# Editing a minibinder against a peptidase propeptide and YPEB domain-containing protein

The target is a peptidase propeptide and YPEB domain-containing protein from Actinomycetes, possibly a single domain of it.

Target sequence: MGCLWWWVWAESAEEIVLACAEVEVVTTPETVERAETWALEEVHLDAPHPNPLSDFRAQRDAQRGQPGFGVLAGRDRVYVRRQEDGDETVYLMEFGPDGRRLRQVEVGPDGGAVKTTEEDWPFNPPFDLYDPQYASMEIDSTDFEDAWHRARPESQG

Starting binder: MRVPVKPDRIKRLIQRAVEARTLKIPDRWINDEGHSILLFYLIDDDGNILRLEFDEEEKTAEVFNEDGELVAIVDRSGNNLGPPNQ

Folding the sequences together gives this model.
């Protein structure tokens, strides 16, 4: 699938992100200037359905109906504990205000722990902290820092 | 006001794969330019397989669909680096 871009009319970039899941508001000045030449389709955020944003809005609407939507967004630091079903390994993660993962601790079932930073990860897309699933995973910074200091760096194998 | 907006689907698929730990053990090779290439697979919401070839020197990944067609080039944050279609 190629990327189709739109000019979206709205009160703010934040309004767009609150209304639509899985879209990016382009802020790079050079790219915005070039976009003036691309004859992009224009869409009002409040346009009647169906419109190009309809599926993105539906996805966000579903999230908004759940407890915890947006609770972690906009904070200076967020700490999360996550464990997938069937995985005995526990993951502790630190996020900045934009949802970028800053530090991680991986704790095995025997208590052995490995810590990593962005240098260790091939990919580090920001997490969507508006997503309600993360609200129940929040932990205190003290819990994270205790695990971080006990953990061994991965790159020093 | 108006701002350019684009879909962010591939970024979200990569983020979910990071979260699910499906990127832990990649295959790897050295390309003709001497760059280390890491191979990752993603599964989209329809169950289709996407293949990511991450170039450790460039810090970018080419994304291929099941037909082997290049559908995106992304950076480490999952941002699509290509121009808009059409």
């Amino acid at each position: 699938m190629g990327c189709l871009w739109w000019w979206v009319w709205a009160e703010s970039a934040e309004e767009i992100v609150l209304a639509c899941a899985e879209v990016e508001v382009v802020t790079t000045p050079e790219t915005v200037e070039r976009a003036e030449t691309w004859a992009l389709e224009e869409v009002h955020l409040d346009a009647p359905h169906p419109n190009p944003l309809s599926d993105f809005r539906a996805q966000r609407d579903a999230q908004r109906g759940q407890p915890g939507f947006g609770v972690l967004a906009g904070r200076d630091r967020v700490y999360v504990r996550r464990q997938e079903d069937g995985d005995e390994t526990v993951y502790l993660m630190e996020f900045g205000p934009d949802g970028r993962r800053l530090r991680q601790v991986e704790v095995g079932p025997d208590g052995g722990a490995v810590k990593t930073t962005e240098e260790d990860w091939p990919f580090n897309p920001p997490f969507d902290l508006y997503d309600p699933q993360y609200a129940s995973m929040e932990i205190d910074s003290t819990d994270f820092e205790d695990a971080w200091h006990r953990a061994r760096p991965e790159s020093q194998g | 006001m108006r701002v350019p907006v684009k879909p962010d689907r591939i970024k979200r698929l990569i983020q979910r794969a990071v979260e699910a730990r499906t990127l832990k053990i990649p295959d790897r090779w050295i390309n003709d330019e001497g760059h280390s290439i890491l191979l990752f697979y993603l599964i989209d919401d329809d169950g289709n397989i996407l293949r990511l070839e991450f170039d450790e020197e460039e810090k970018t990944a080419e994304v291929f669909n099941e037909d082997g067609e290049l559908v995106a080039i992304v950076d480490r944050s999952g941002n699509n680096l290509g121009p808009p279609n059409q």

All structures and outcomes here are computed, with each edit's effect inferred from a predicted complex rather than measured.

## Round 1: P7S + F54L + P84G

Binder P7, in the first strand, touches target W6 and F56. Binder F54 rests on target P122 and F123, and loop residue P84 on target W5 and W38. In the prediction, these edits seem to hurt binding. S7 adds a backbone hydrogen bond to target L4 and L54 keeps both partners, but G84 leaves the tryptophans. Lost nonpolar contact may contribute, though no edit is isolated.

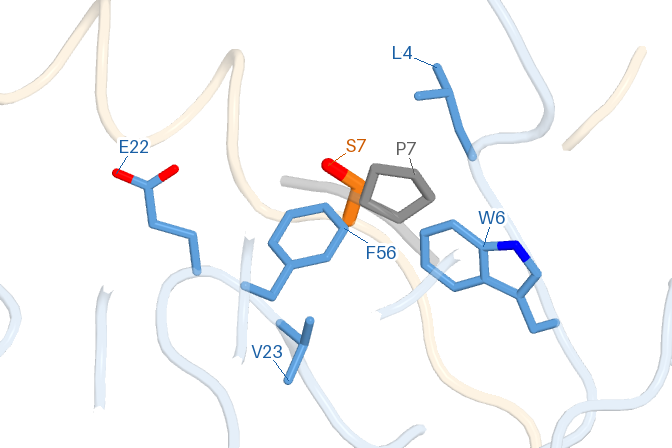
P7S beside target L4, W6, E22, V23 and F56, with the old side chain gray, the new one orange and target residues blue. These views use one predicted model apiece and draw its polar contacts as dashes; the description keeps to bonds found in a majority of the models.

## Round 2: R2D + E19G + K24H

Binder R2 forms salt bridges with target E36 and E42. On the first helix, E19 pairs with target R82 and hydrogen-bonds to Y134, while binder K24 has no lasting partner. The predicted outcome is a large loss of binding. The variant cannot be placed reliably, plausibly because two charge pairings are sacrificed together.

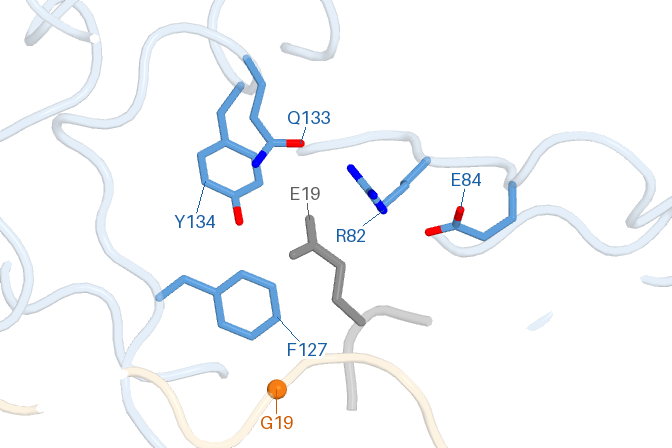
E19G, with the variant laid onto the earlier pose, near target R82, F127 and Y134.

## Round 3: K11E

Binder K11, on the first helix, forms a salt bridge with target E24 and touches P126. The sequence containing K11E is predicted to bind far more loosely. The new glutamate sits near target E24, so attraction probably turns into repulsion.

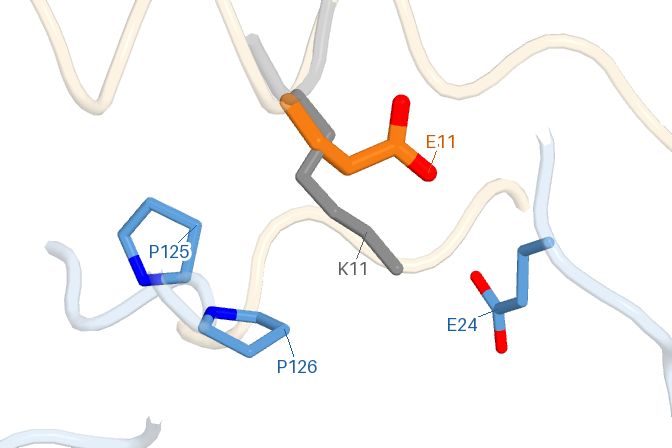
K11E with target E24, P125 and P126.

## Round 4: N80V

Binder N80, in the C-terminal loop, only grazes target C3. The edit seems not to matter for modelled binding. Valine finds no consistent partner, suggesting a peripheral position, and the starting design remains the running best.

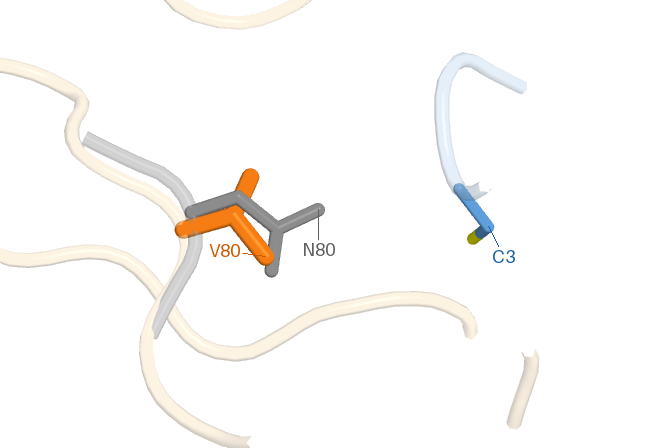
N80V near target C3.

## Round 5: D8M

Binder D8, between the first strand and helix, touches target E22 and V23 and lies near the like-charged E24. The computed outcome is a large loss of binding. Methionine keeps the backbone hydrogen bond to target E22 and removes the repulsion, so these contacts do not explain the result. Aspartate may help shape the binder's turn into the helix.

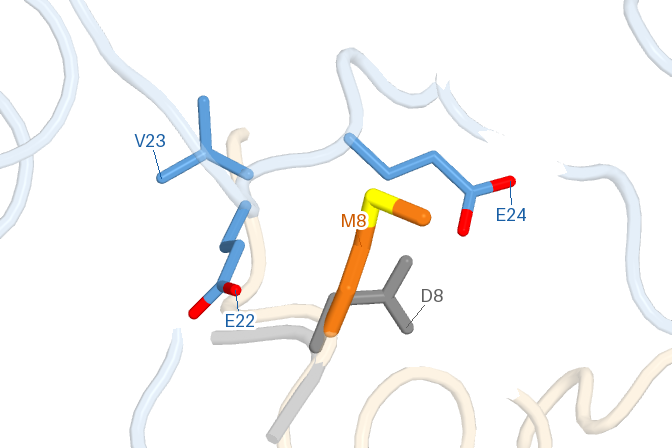
D8M with target E22, V23 and E24.

## Round 6: M1Y + V3Y + F54I

In the first strand, binder M1 and V3 make backbone hydrogen bonds to target A10 and V8, respectively. Binder F54 lies against target P122 and F123. The sequence containing these edits is expected to bind much more loosely. No dependable placement emerges. The tyrosines may disturb strand pairing, or isoleucine may cover target F123 poorly.

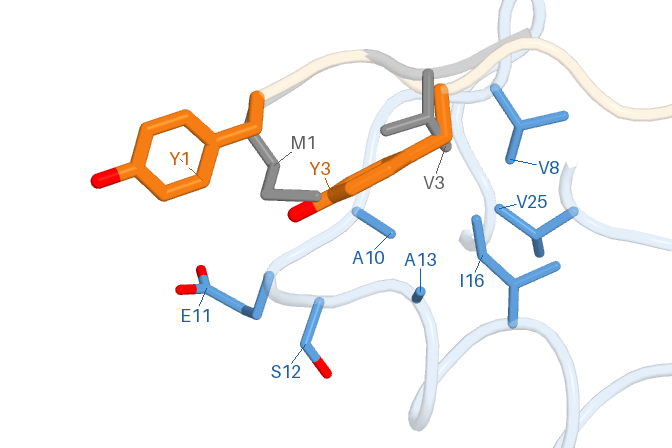
V3Y and M1Y near target V8, A10, S12, I16 and V25.

## Round 7: R21G

Binder R21, in a loop, touches target Y91 and hydrogen-bonds to Q104, but lies close to the positive R101. The edit seems to help predicted binding, and it enters the running best. Glycine only brushes target R82 and Y91, while binder V18 now meets target F127. Relief of charge repulsion, or added backbone freedom, may outweigh the lost contacts.

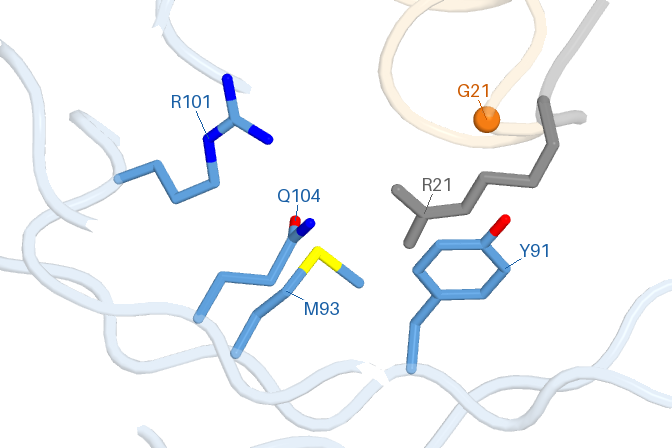
R21G with target Y91, M93, R101 and Q104.

## Round 8: V3L + P7H + N80V

Binder V3 touches target V25, P7 touches target W6 and F56, and N80 skims target M1, C3 and E24. The predicted outcome is a gain in binding, and all three edits are carried forward. L3 reaches further, to target S12, A13 and I16. H7 hydrogen-bonds to the backbones of target L4 and E22, and V80 meets target G2 and C3. Since N80V alone changed little, fuller packing and hydrogen bonding along the strand are the likelier causes.

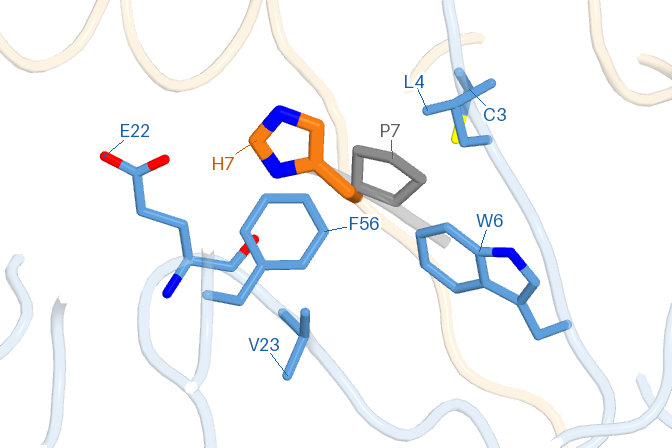
P7H among target L4, W6, E22 and F56.

## Round 9: D8T + Q15E + A61V

Binder D8 now touches target C3. Helix residue Q15 rests on target P125 and hydrogen-bonds to the P126 backbone, and strand residue A61 meets target F123. The sequence containing these edits is predicted to bind far more loosely. The complex is too uncertain to show contacts. Losing D8, adding charge beside the target's prolines, or crowding its F123 could each contribute.

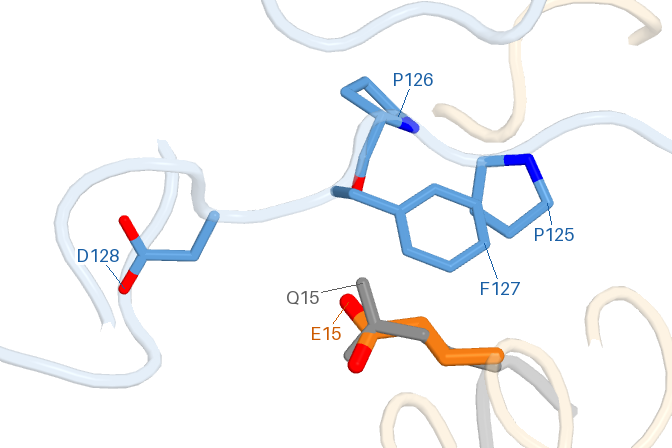
Q15E near target P125, P126, F127 and D128.

## Round 10: R12I + G21L + L23V

Binder R12, on the helix, touches target E22. In the following loop, G21 grazes target Y91 and L23 meets target F123. In the model, these edits seem to hurt binding. I12 still touches target E22 and L21 settles against target R82 and Y91, but V23 falls short of target F123. Binder E19 loses its bonds to target R82 and Y134, perhaps displaced by the leucine.

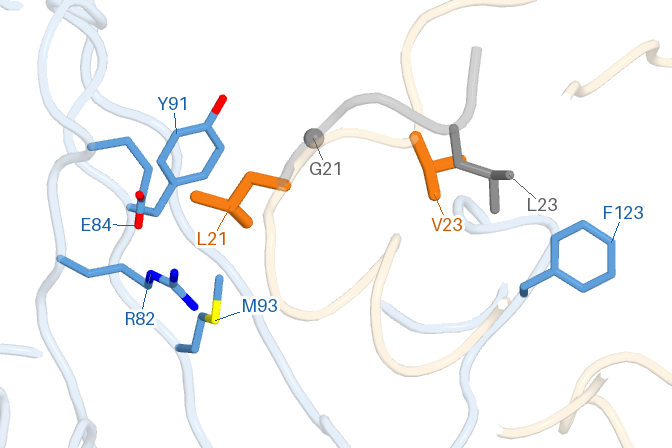
G21L and L23V with target R82, Y91 and F123.

## Round 11: I10V

Binder I10, on the helix, makes only glancing contact with target M1. The computed outcome is no real change in binding, and I10 stays. Valine loses that contact, which probably contributes little.

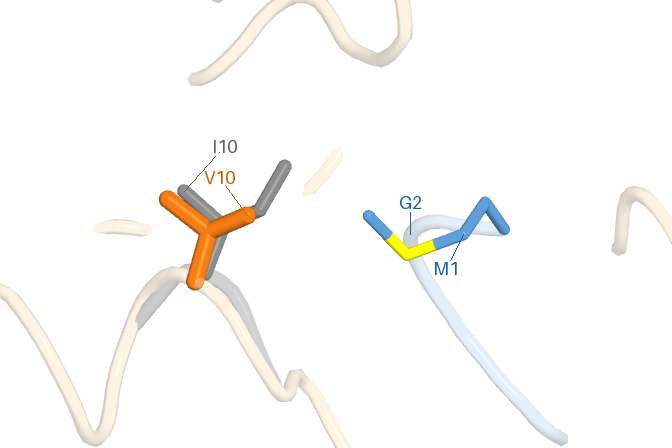
I10V near target M1 and G2.

## Round 12: E58L + V80N + G82N

Among these binder loop residues, E58 has no regular partner, V80 touches target G2 and C3, and G82 brushes target W38. The sequence containing the edits is predicted to bind about as tightly, and the running best stands. N80 hydrogen-bonds to the target M1 backbone, while L58 and N82 stay clear of the target. Binder E19 loses its salt bridge to target R82, so that pairing may be dispensable.

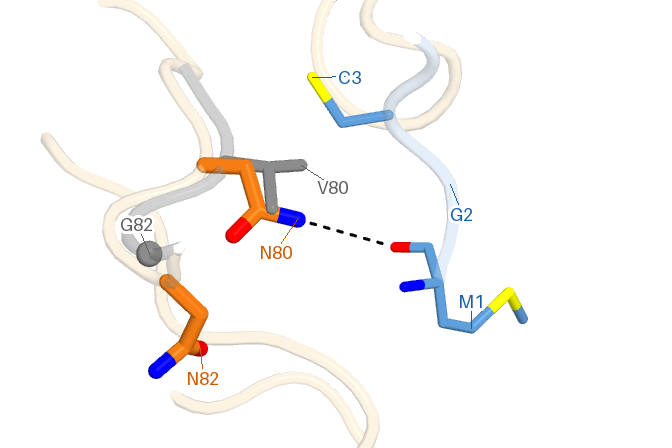
V80N and G82N near target M1, G2 and C3.

## Round 13: P26E + L42I + Q86N

Binder strand residues P26 and L42 lie off the interface, and the terminal Q86 just reaches target G2. These edits seem to help predicted binding, and all three join the running best. N86 lies against target L4 and W5 and hydrogen-bonds to the W5 backbone, while binder P84 gains target L40. A better-seated tail is a plausible reason, although E26 and I42 could act through the binder's fold.

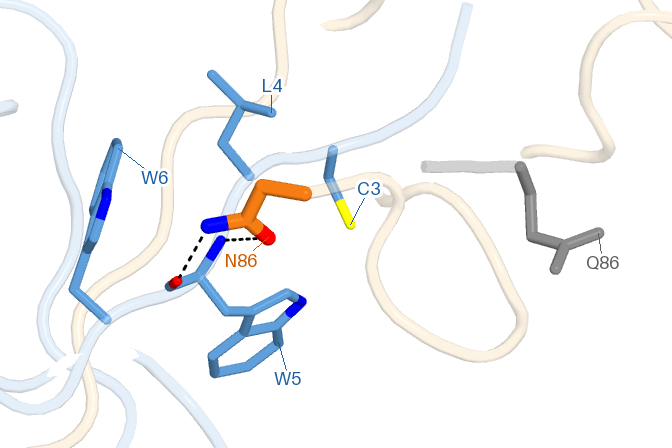
Q86N, with the old binder laid onto the new pose, beside target C3, L4, W5 and W6.

## Round 14: L3F

Binder L3 nestles against target S12, A13, I16 and V25. The modelled outcome is no real change in binding, so leucine stays. Phenylalanine keeps these partners and adds target A10 and E11. The site apparently accepts a ring without rewarding it, so bulk here need not explain round 6.

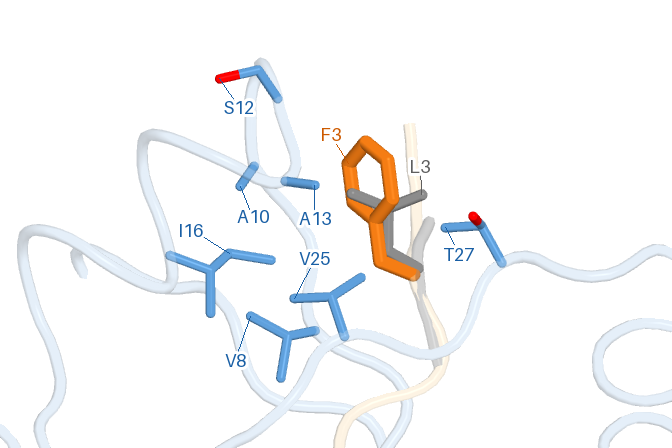
L3F among target V8, A10, S12, A13, I16 and V25.

## Round 15: V80T

Binder V80 touches target G2 and C3. The sequence containing V80T is expected to bind with essentially unchanged tightness, and valine is retained. Threonine keeps only target C3. As with asparagine, polarity seems to make little difference at this edge.

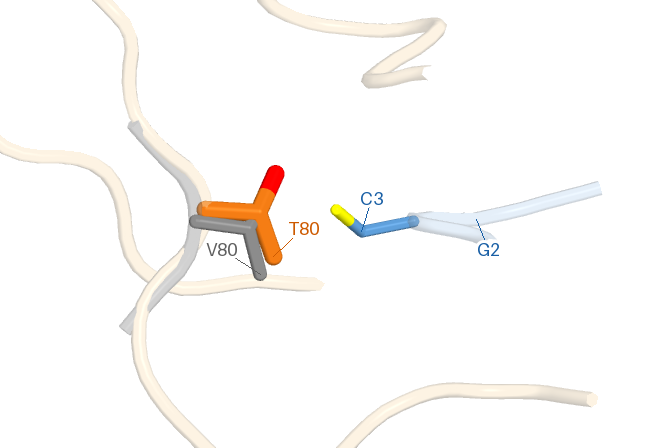
V80T beside target G2 and C3.

## The final design and what the target wants

The overall best comes from round 13 and carries V3L + P7H + R21G + P26E + L42I + N80V + Q86N. Its interface is confidently modelled, and it is predicted to bind far better than the start.

Final binder: MRLPVKHDRIKRLIQRAVEAGTLKIEDRWINDEGHSILLFYIIDDDGNILRLEFDEEEKTAEVFNEDGELVAIVDRSGNVLGPPNN

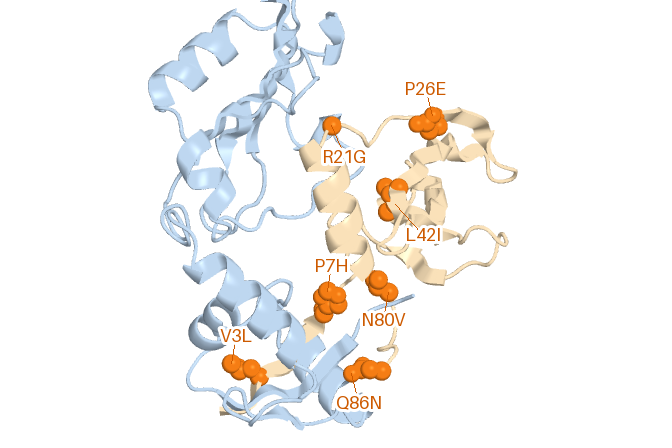
The final complex, with the target pale blue, the binder pale orange and side chains that differ from the start as orange spheres.

The predictions favor a binder strand, residues 1–7, whose backbone pairs with target L4–A10 on one side and E24–V26 on the other. Leucine or phenylalanine suits binder position 3, and histidine at 7 accompanies a predicted gain. The best model also sets binder R2 against target E36 and E42, and E19 against target R82 and Y134. Nonpolar binder residues I14, L23, F40, L52, F54 and A61 surround target F123, while binder R76 hydrogen-bonds to the nearby backbone and P84–N86 hold the target's N-terminal strand.

Single edits give the firmest preferences: lysine over glutamate at binder position 11, aspartate over methionine at 8, and glycine over arginine at 21. Positions 10 and 80 tolerate the substitutions tried. The predictions discourage an acid at 11 facing target E24 and a positive side chain at 21 near target R101. Less certainly, since those edits come in groups, they discourage removing the charges of binder R2 and E19 or altering the side chains around target F123.